# Editing a nanobody against a cupin domain

The target is a cupin domain-containing protein from Myxococcota.

Target sequence: MPDQIDDIVALSPDVHSVLFENAAIRVLKVAVKPGAKVPMHTNPENINYVLKPGTLRLINPDQSFVDVSVSEGQVIPAPVGKHAVENVGETEVQTICIELKA

Starting nanobody, numbered sequentially along the chain: QVQLQESGGGLVQAGGSLRLSCAASGNIEFIIYAGWYRQAPGKERELVASIFLNRITNYADSVKGRFTISRDNAKNTVYLQMNSLKPEDTAVYYCAALVLPAPDDGDDTITVEDYWGQGTQVTVSS

The two are predicted to dock like this:
């Protein structure tokens, strides 16, 4: 399956907004309200800094999933990858996401 | 609100070493990105080294293997270790940072801003 990078801001604008962008990175504010879903997408290599904690369900293409609790101040690096996301907790999860372009 | 102050520059002979420091002060929740840039007389400012979230470093080809960027989150300080210095490294070195400021009381607006230091001179004699 080809790993084309999706523009998550276009795909999920209610969750993602652009704070800063240059030739090397794009910085997003991510705000996932309780029950909110982000459709299946392929992310570039990225790093998230957690502003507000909670529990997110990461759903793989094969429909398996893992629930991940994230804590305020946590730094979470991730490689290029494909998943859907659901906020299965009771609080809004917020992060700053840094997408790497090269 | 945020201020960057470089230190550690000076005059050094070719083959020598210097360590630059960039101390950040002010309303800082987190430094997302920090970088060292340099500008020689009559030339454009160029990126020398950068670091994202303590983990991802990038170097100009001309300094790779000789320079190392690092940071100390407890001190909000970014370092540039410069080894095997050459006359071609002579320049004013500037620190820049992309900063997430600490939240204000009741203000949920998030702003990410660039900040620059005033520069520190590095001179490498042959």

Every structure and binding effect described here is a computational prediction, not a measurement.

## Hydrophobic contacts across the three loops

Trial 1. Does editing the binder from F to L at position 30 and L to Y at position 98 improve recognition of the target?

Result: No, predicted recognition worsens. In the starting design, F30 in CDR1 rests against target Y49, and L98 in CDR3 against target F20. The variant cannot be placed reliably on the target, so its contacts are unknown. The starting design remains the parent sequence, the one on which new edits are made.

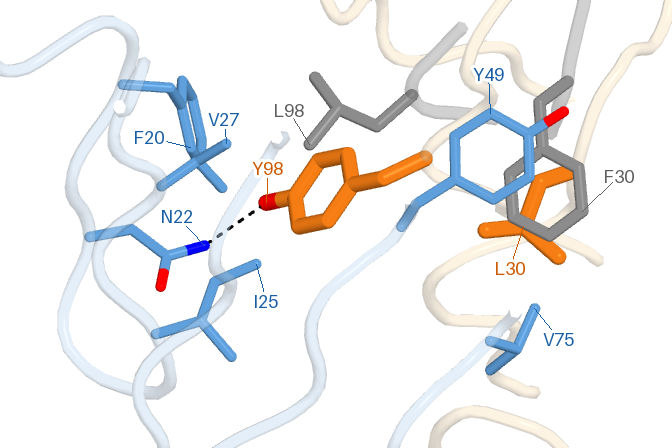
F to L at position 30 and L to Y at position 98 near target Y49 and F20, with old side chains gray, new ones orange and target residues blue. Throughout, dashed lines are the polar contacts of just the one model drawn; the text counts only contacts that most of the models share.

Trial 2. With R to K at position 55, I to F at position 56 and L to T at position 98, is binding tightened or loosened?

Result: Loosened, according to the prediction. In the parent sequence, CDR2's R55 meets target P77, while I56 grazes target I47 and L100. Threonine at 98 would offer target F20 less nonpolar surface, but without a dependable pose that is conjecture. The edits are dropped.

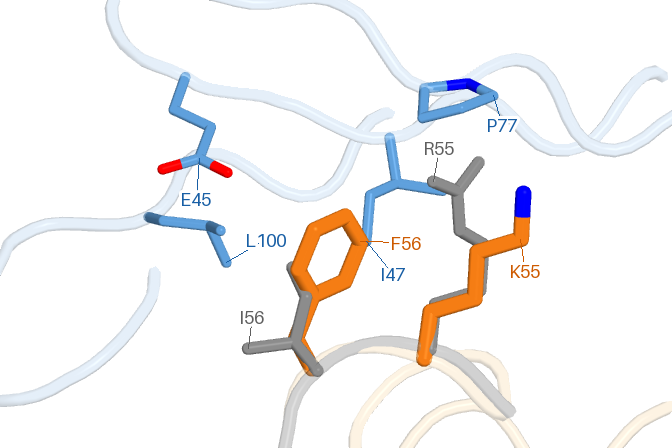
R to K at position 55 and I to F at position 56, overlaid on the earlier pose near target I47, P77 and L100.

Trial 3. Is binding preserved with F to D at position 30, L to Y at position 53 and I to V at position 110?

Result: No, it is predicted to fall. All three original side chains make contacts: F30 with target Y49, L53 with target I47 and I98, and I110 with target L19 and K29. No convincing arrangement emerges for the variant, and no single edit can be blamed. The parent sequence stays.

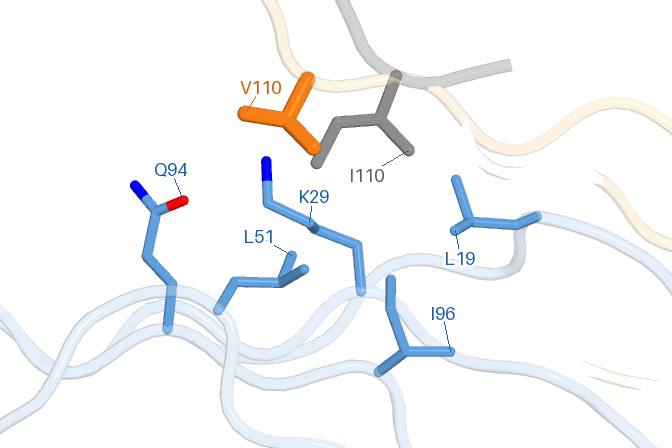
I to V at position 110, beside target L19 and K29.

## CDR3 and its partner loops

Trial 4. Does L to D at position 100 confer better recognition?

Result: No, modelled recognition worsens, so leucine stays. The binder's L100 lies against target Y49 and I96, both on strands. Aspartate's placement is uncertain, but putting a charge against these aromatic and aliphatic side chains is probably costly.

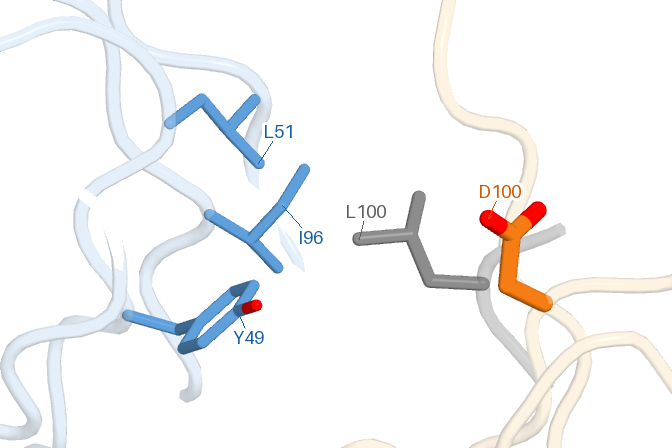
L to D at position 100, with target Y49, L51 and I96.

Trial 5. Do L to M at position 98 and D to W at position 108 tighten or loosen binding?

Result: They loosen predicted binding and are set aside. The edits put a more flexible chain where L98 meets target F20, and a bulky ring where D108 brushes target K29. The modelled complex is too uncertain to show which matters.

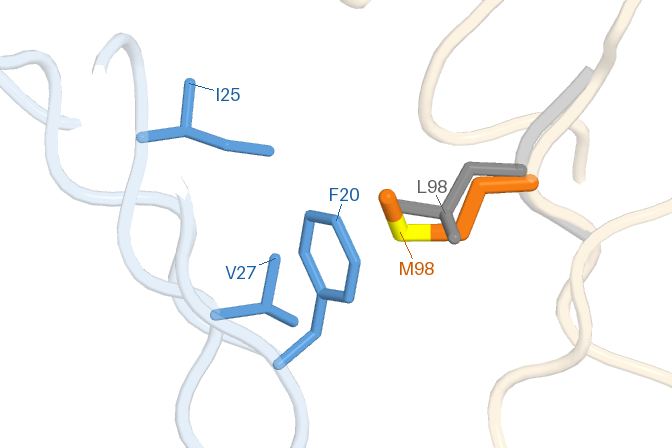
L to M at position 98, near target F20, I25 and V27.

Trial 6. Does binding hold up with L to A at position 53, R to L at position 55, L to F at position 98 and V to Y at position 112?

Result: No, computed binding is reduced. Alanine removes most of the side chain that reaches target I47 and I98, and leucine replaces the arginine at target P77. Rings replace the aliphatic L98 and V112, which meet target F20 and L19 respectively. With no reliable pose, the cause stays open, and the parent sequence is unchanged.

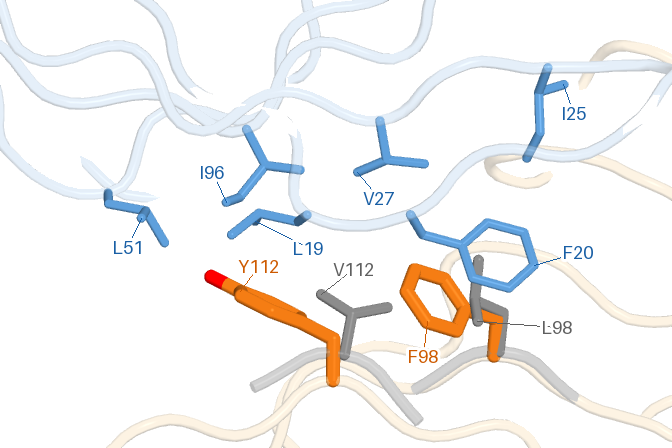
L to F at position 98 and V to Y at position 112, overlaid on the earlier pose near target L19 and F20.

Trial 7. Is recognition improved by E to D at position 29, D to Y at position 108 and I to F at position 110?

Result: No, it is expected to worsen. The binder's E29 hydrogen-bonds to target Y49, and the shorter aspartate might not reach. The other edits introduce rings at positions near target K29. The variant's own contacts cannot be established, and it is discarded.

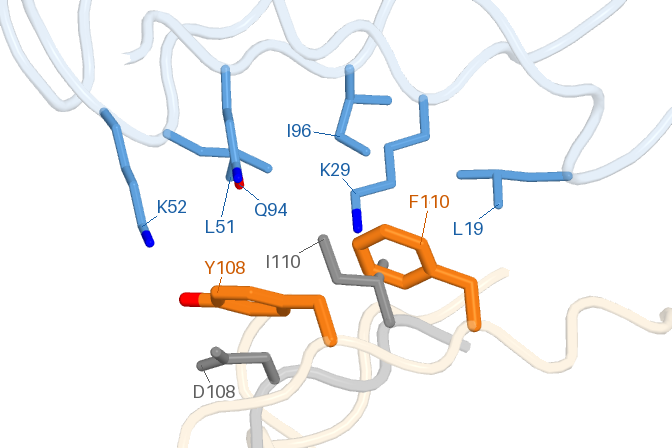
D to Y at position 108 and I to F at position 110, near target L19 and K29.

Trial 8. With D to E at position 114, is binding tighter or looser?

Result: Tighter, the prediction suggests. Glutamate keeps the charge and adds a methylene group, yet both versions of this CDR3 residue only skim target F20. Elsewhere, binder Y33 gains contact with target I25, while binder R55 and L100 lose target P77 and I96 respectively. These shifts do not clearly explain the gain. E114 joins the parent sequence.

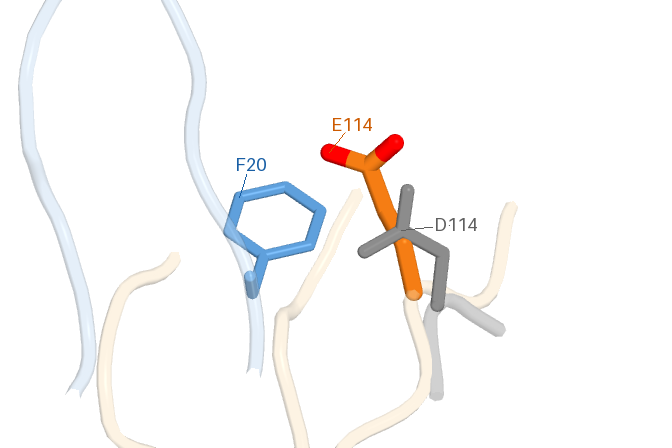
D to E at position 114, beside target F20.

## The target strands bearing I25, I47 and Y49

Trial 9. Is binding preserved with F to Y at position 30, Y to W at position 33 and N to L at position 54?

Result: No, predicted binding drops sharply. Binder F30, Y33 and N54 sit against target Y49, I25 and I47 respectively. Larger CDR1 aromatics may crowd this surface, but there is no trustworthy pose to check. None of the edits is kept.

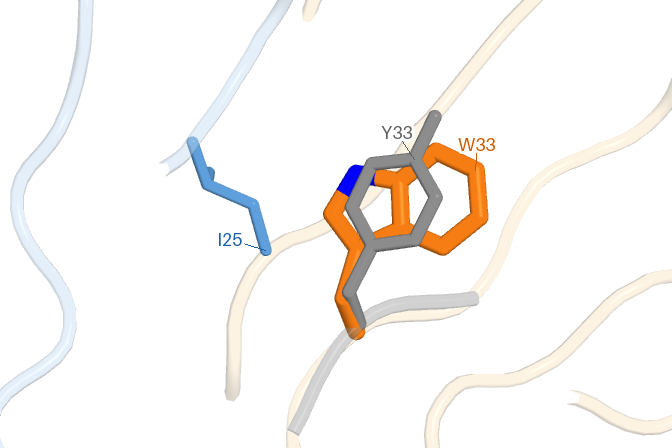
Y to W at position 33, overlaid on the earlier pose beside target I25.

Trial 10. Do L to I at position 53 and N to D at position 54 improve recognition?

Result: Yes, computed recognition improves, and both edits carry forward. In the current parent sequence, L53 contacts target V75, whereas I53 reaches both V75 and I47. D54 keeps asparagine's contact with target I47. Isoleucine's branching may fit these strand residues better, though the edits are not tested separately.

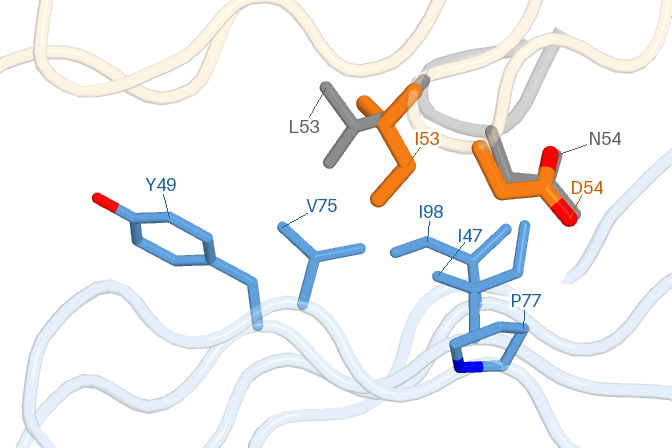
L to I at position 53 and N to D at position 54, near target I47 and V75.

Trial 11. With Y to L at position 33 and I to L at position 110, does binding tighten or loosen?

Result: It loosens in the prediction. Binder Y33 leans on target I25, but L33 finds no consistent partner. L110 retains the contacts with target L19 and K29, and binder F30 picks up target I96. Losing the I25 contact is one possible cause. The parent sequence stands.

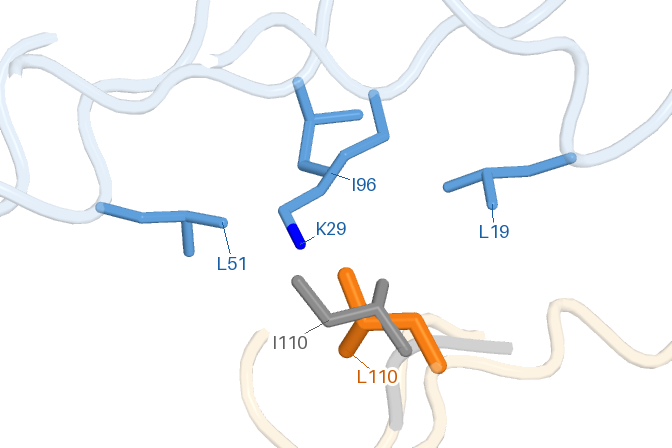
I to L at position 110, with target L19, K29, L51 and I96.

Trial 12. Is binding maintained with F to V at position 30 and L to I at position 98?

Result: Maintained and improved, as modelled. V30 still meets target Y49, though it gives up phenylalanine's contact with target V75. Binder I98 keeps target F20 and adds I25. In CDR2, F52 gains target I47 and I98, and I53 gains target Y49, suggesting that the loops settle more snugly together. Both edits enter the parent sequence.

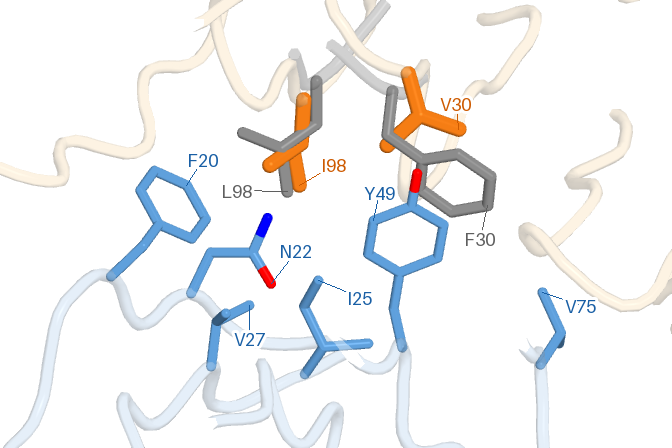
F to V at position 30 and L to I at position 98, near target Y49, F20 and I25.

## Side chains facing target F20 and I47

Trial 13. Does E to Y at position 114 give better recognition?

Result: No, predicted recognition is far worse, so glutamate stays. By now E114 rests against target F20. Tyrosine does too, but binder I98 loses target I25. The ring may disturb neighbouring packing, or the missing negative charge may matter.

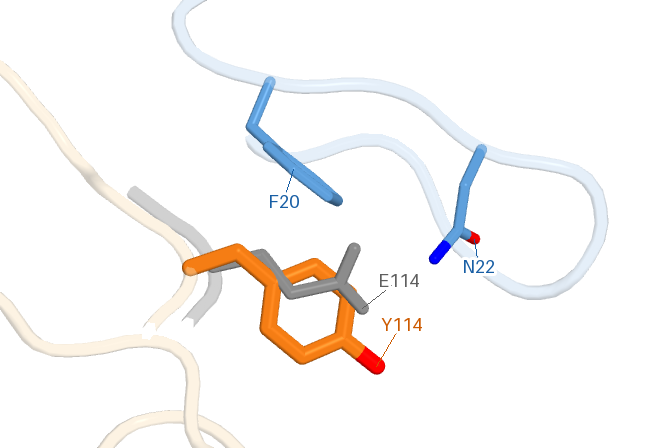
E to Y at position 114, beside target F20 and N22.

Trial 14. Does I to W at position 53 tighten or loosen binding?

Result: It greatly loosens computed binding. Binder I53 nestles against target I47, Y49 and V75, whereas tryptophan makes only glancing contact with target I47, Y49 and I98. Binder D54 also loses target I47. The large, rigid ring probably cannot sit closely on these strands. Isoleucine is retained.

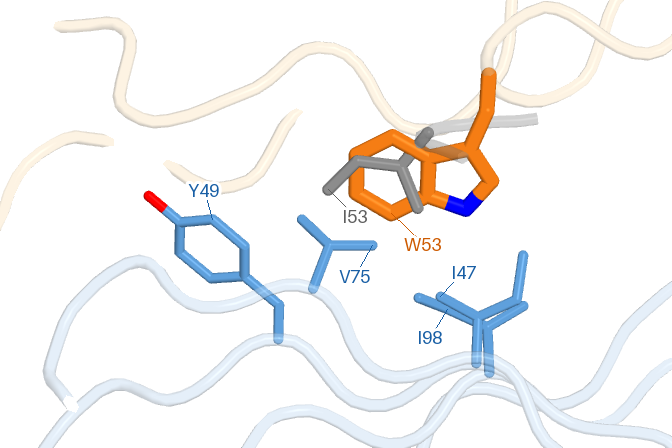
I to W at position 53, among target I47, Y49, V75 and I98.

## Contact residues and their loop neighbours

Trial 15. Is binding preserved with E to V at position 29, F to L at position 52, I to L at position 110 and E to S at position 113?

Result: Preserved and improved, by the prediction. V29 gives up the hydrogen bond to target Y49 and only brushes Y49 and L51. Where F52 meets target I25, I47, I98 and L100, leucine keeps just the last. L110 holds target L19 and K29, and S113 grazes target F20 where glutamate has no stable partner. Binder Y33 and L100 also lose target I25 and Y49 respectively.

These thinner contacts do not explain the gain. Removing negative charges might lower the cost of shedding water at the interface. All four edits are kept.

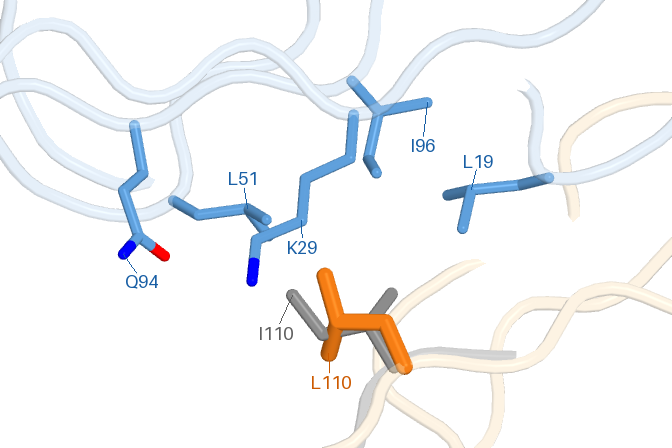
I to L at position 110, near target L19, K29 and I96.

Trial 16. Do Y to L at position 33, I to S at position 56 and T to E at position 111 improve recognition?

Result: Yes, recognition is predicted to improve, and the edits are adopted. L33 restores the contact with target I25 that Y33 has lost. Positions 56 and 111 have no lasting target contact before or after, so more polar residues may suit them. L33 misses target I25 in trial 11, which suggests that its fit depends on the surrounding sequence.

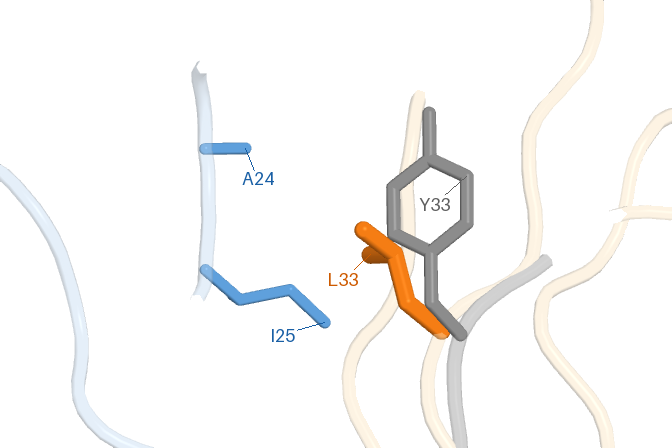
Y to L at position 33, beside target A24 and I25.

## The whole interface

The best design comes from trial 16 and is predicted to bind far better than the start, with a confidently modelled interface.

Final sequence: QVQLQESGGGLVQAGGSLRLSCAASGNIVVIILAGWYRQAPGKERELVASILIDRSTNYADSVKGRFTISRDNAKNTVYLQMNSLKPEDTAVYYCAAIVLPAPDDGDDTLEVSEYWGQGTQVTVSS

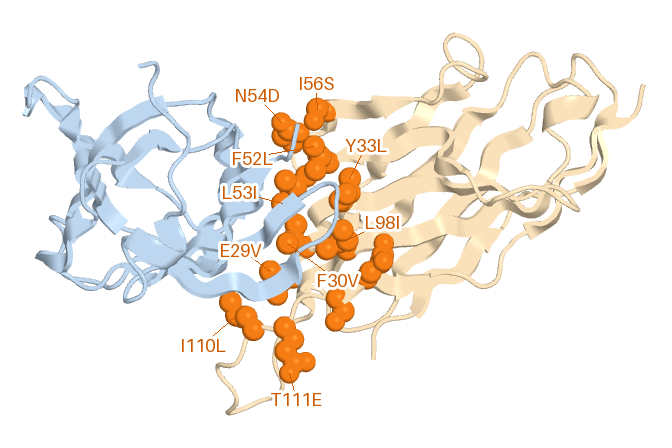
The final complex, with the target pale blue, the binder pale orange and side chains that differ from the start as orange spheres.

The predictions favor a binder that covers the target's hydrophobic strands with branched aliphatic side chains. In CDR1, V29 and V30 meet target Y49, I32 spans target V27, I96 and I98, and L33 meets target I25. In CDR2, L52, I53 and the acidic D54 gather around target I47, with I53 also reaching target Y49 and V75.

In CDR3, I98 covers target F20 and I25, L100 meets target I96, and L110 and V112 share target L19. Beside target F20, binder position 114 is predicted to do better with glutamate than with aspartate or tyrosine.

Single edits give the clearest evidence of what to avoid in the binder: aspartate at 100 and, especially, tryptophan at 53 or tyrosine at 114. The remaining edits come in groups and support weaker conclusions, but every variant that adds or enlarges an aromatic side chain has poorer predicted binding. On this surface, the predictions favor the close fit of valine, leucine and isoleucine over extra bulk.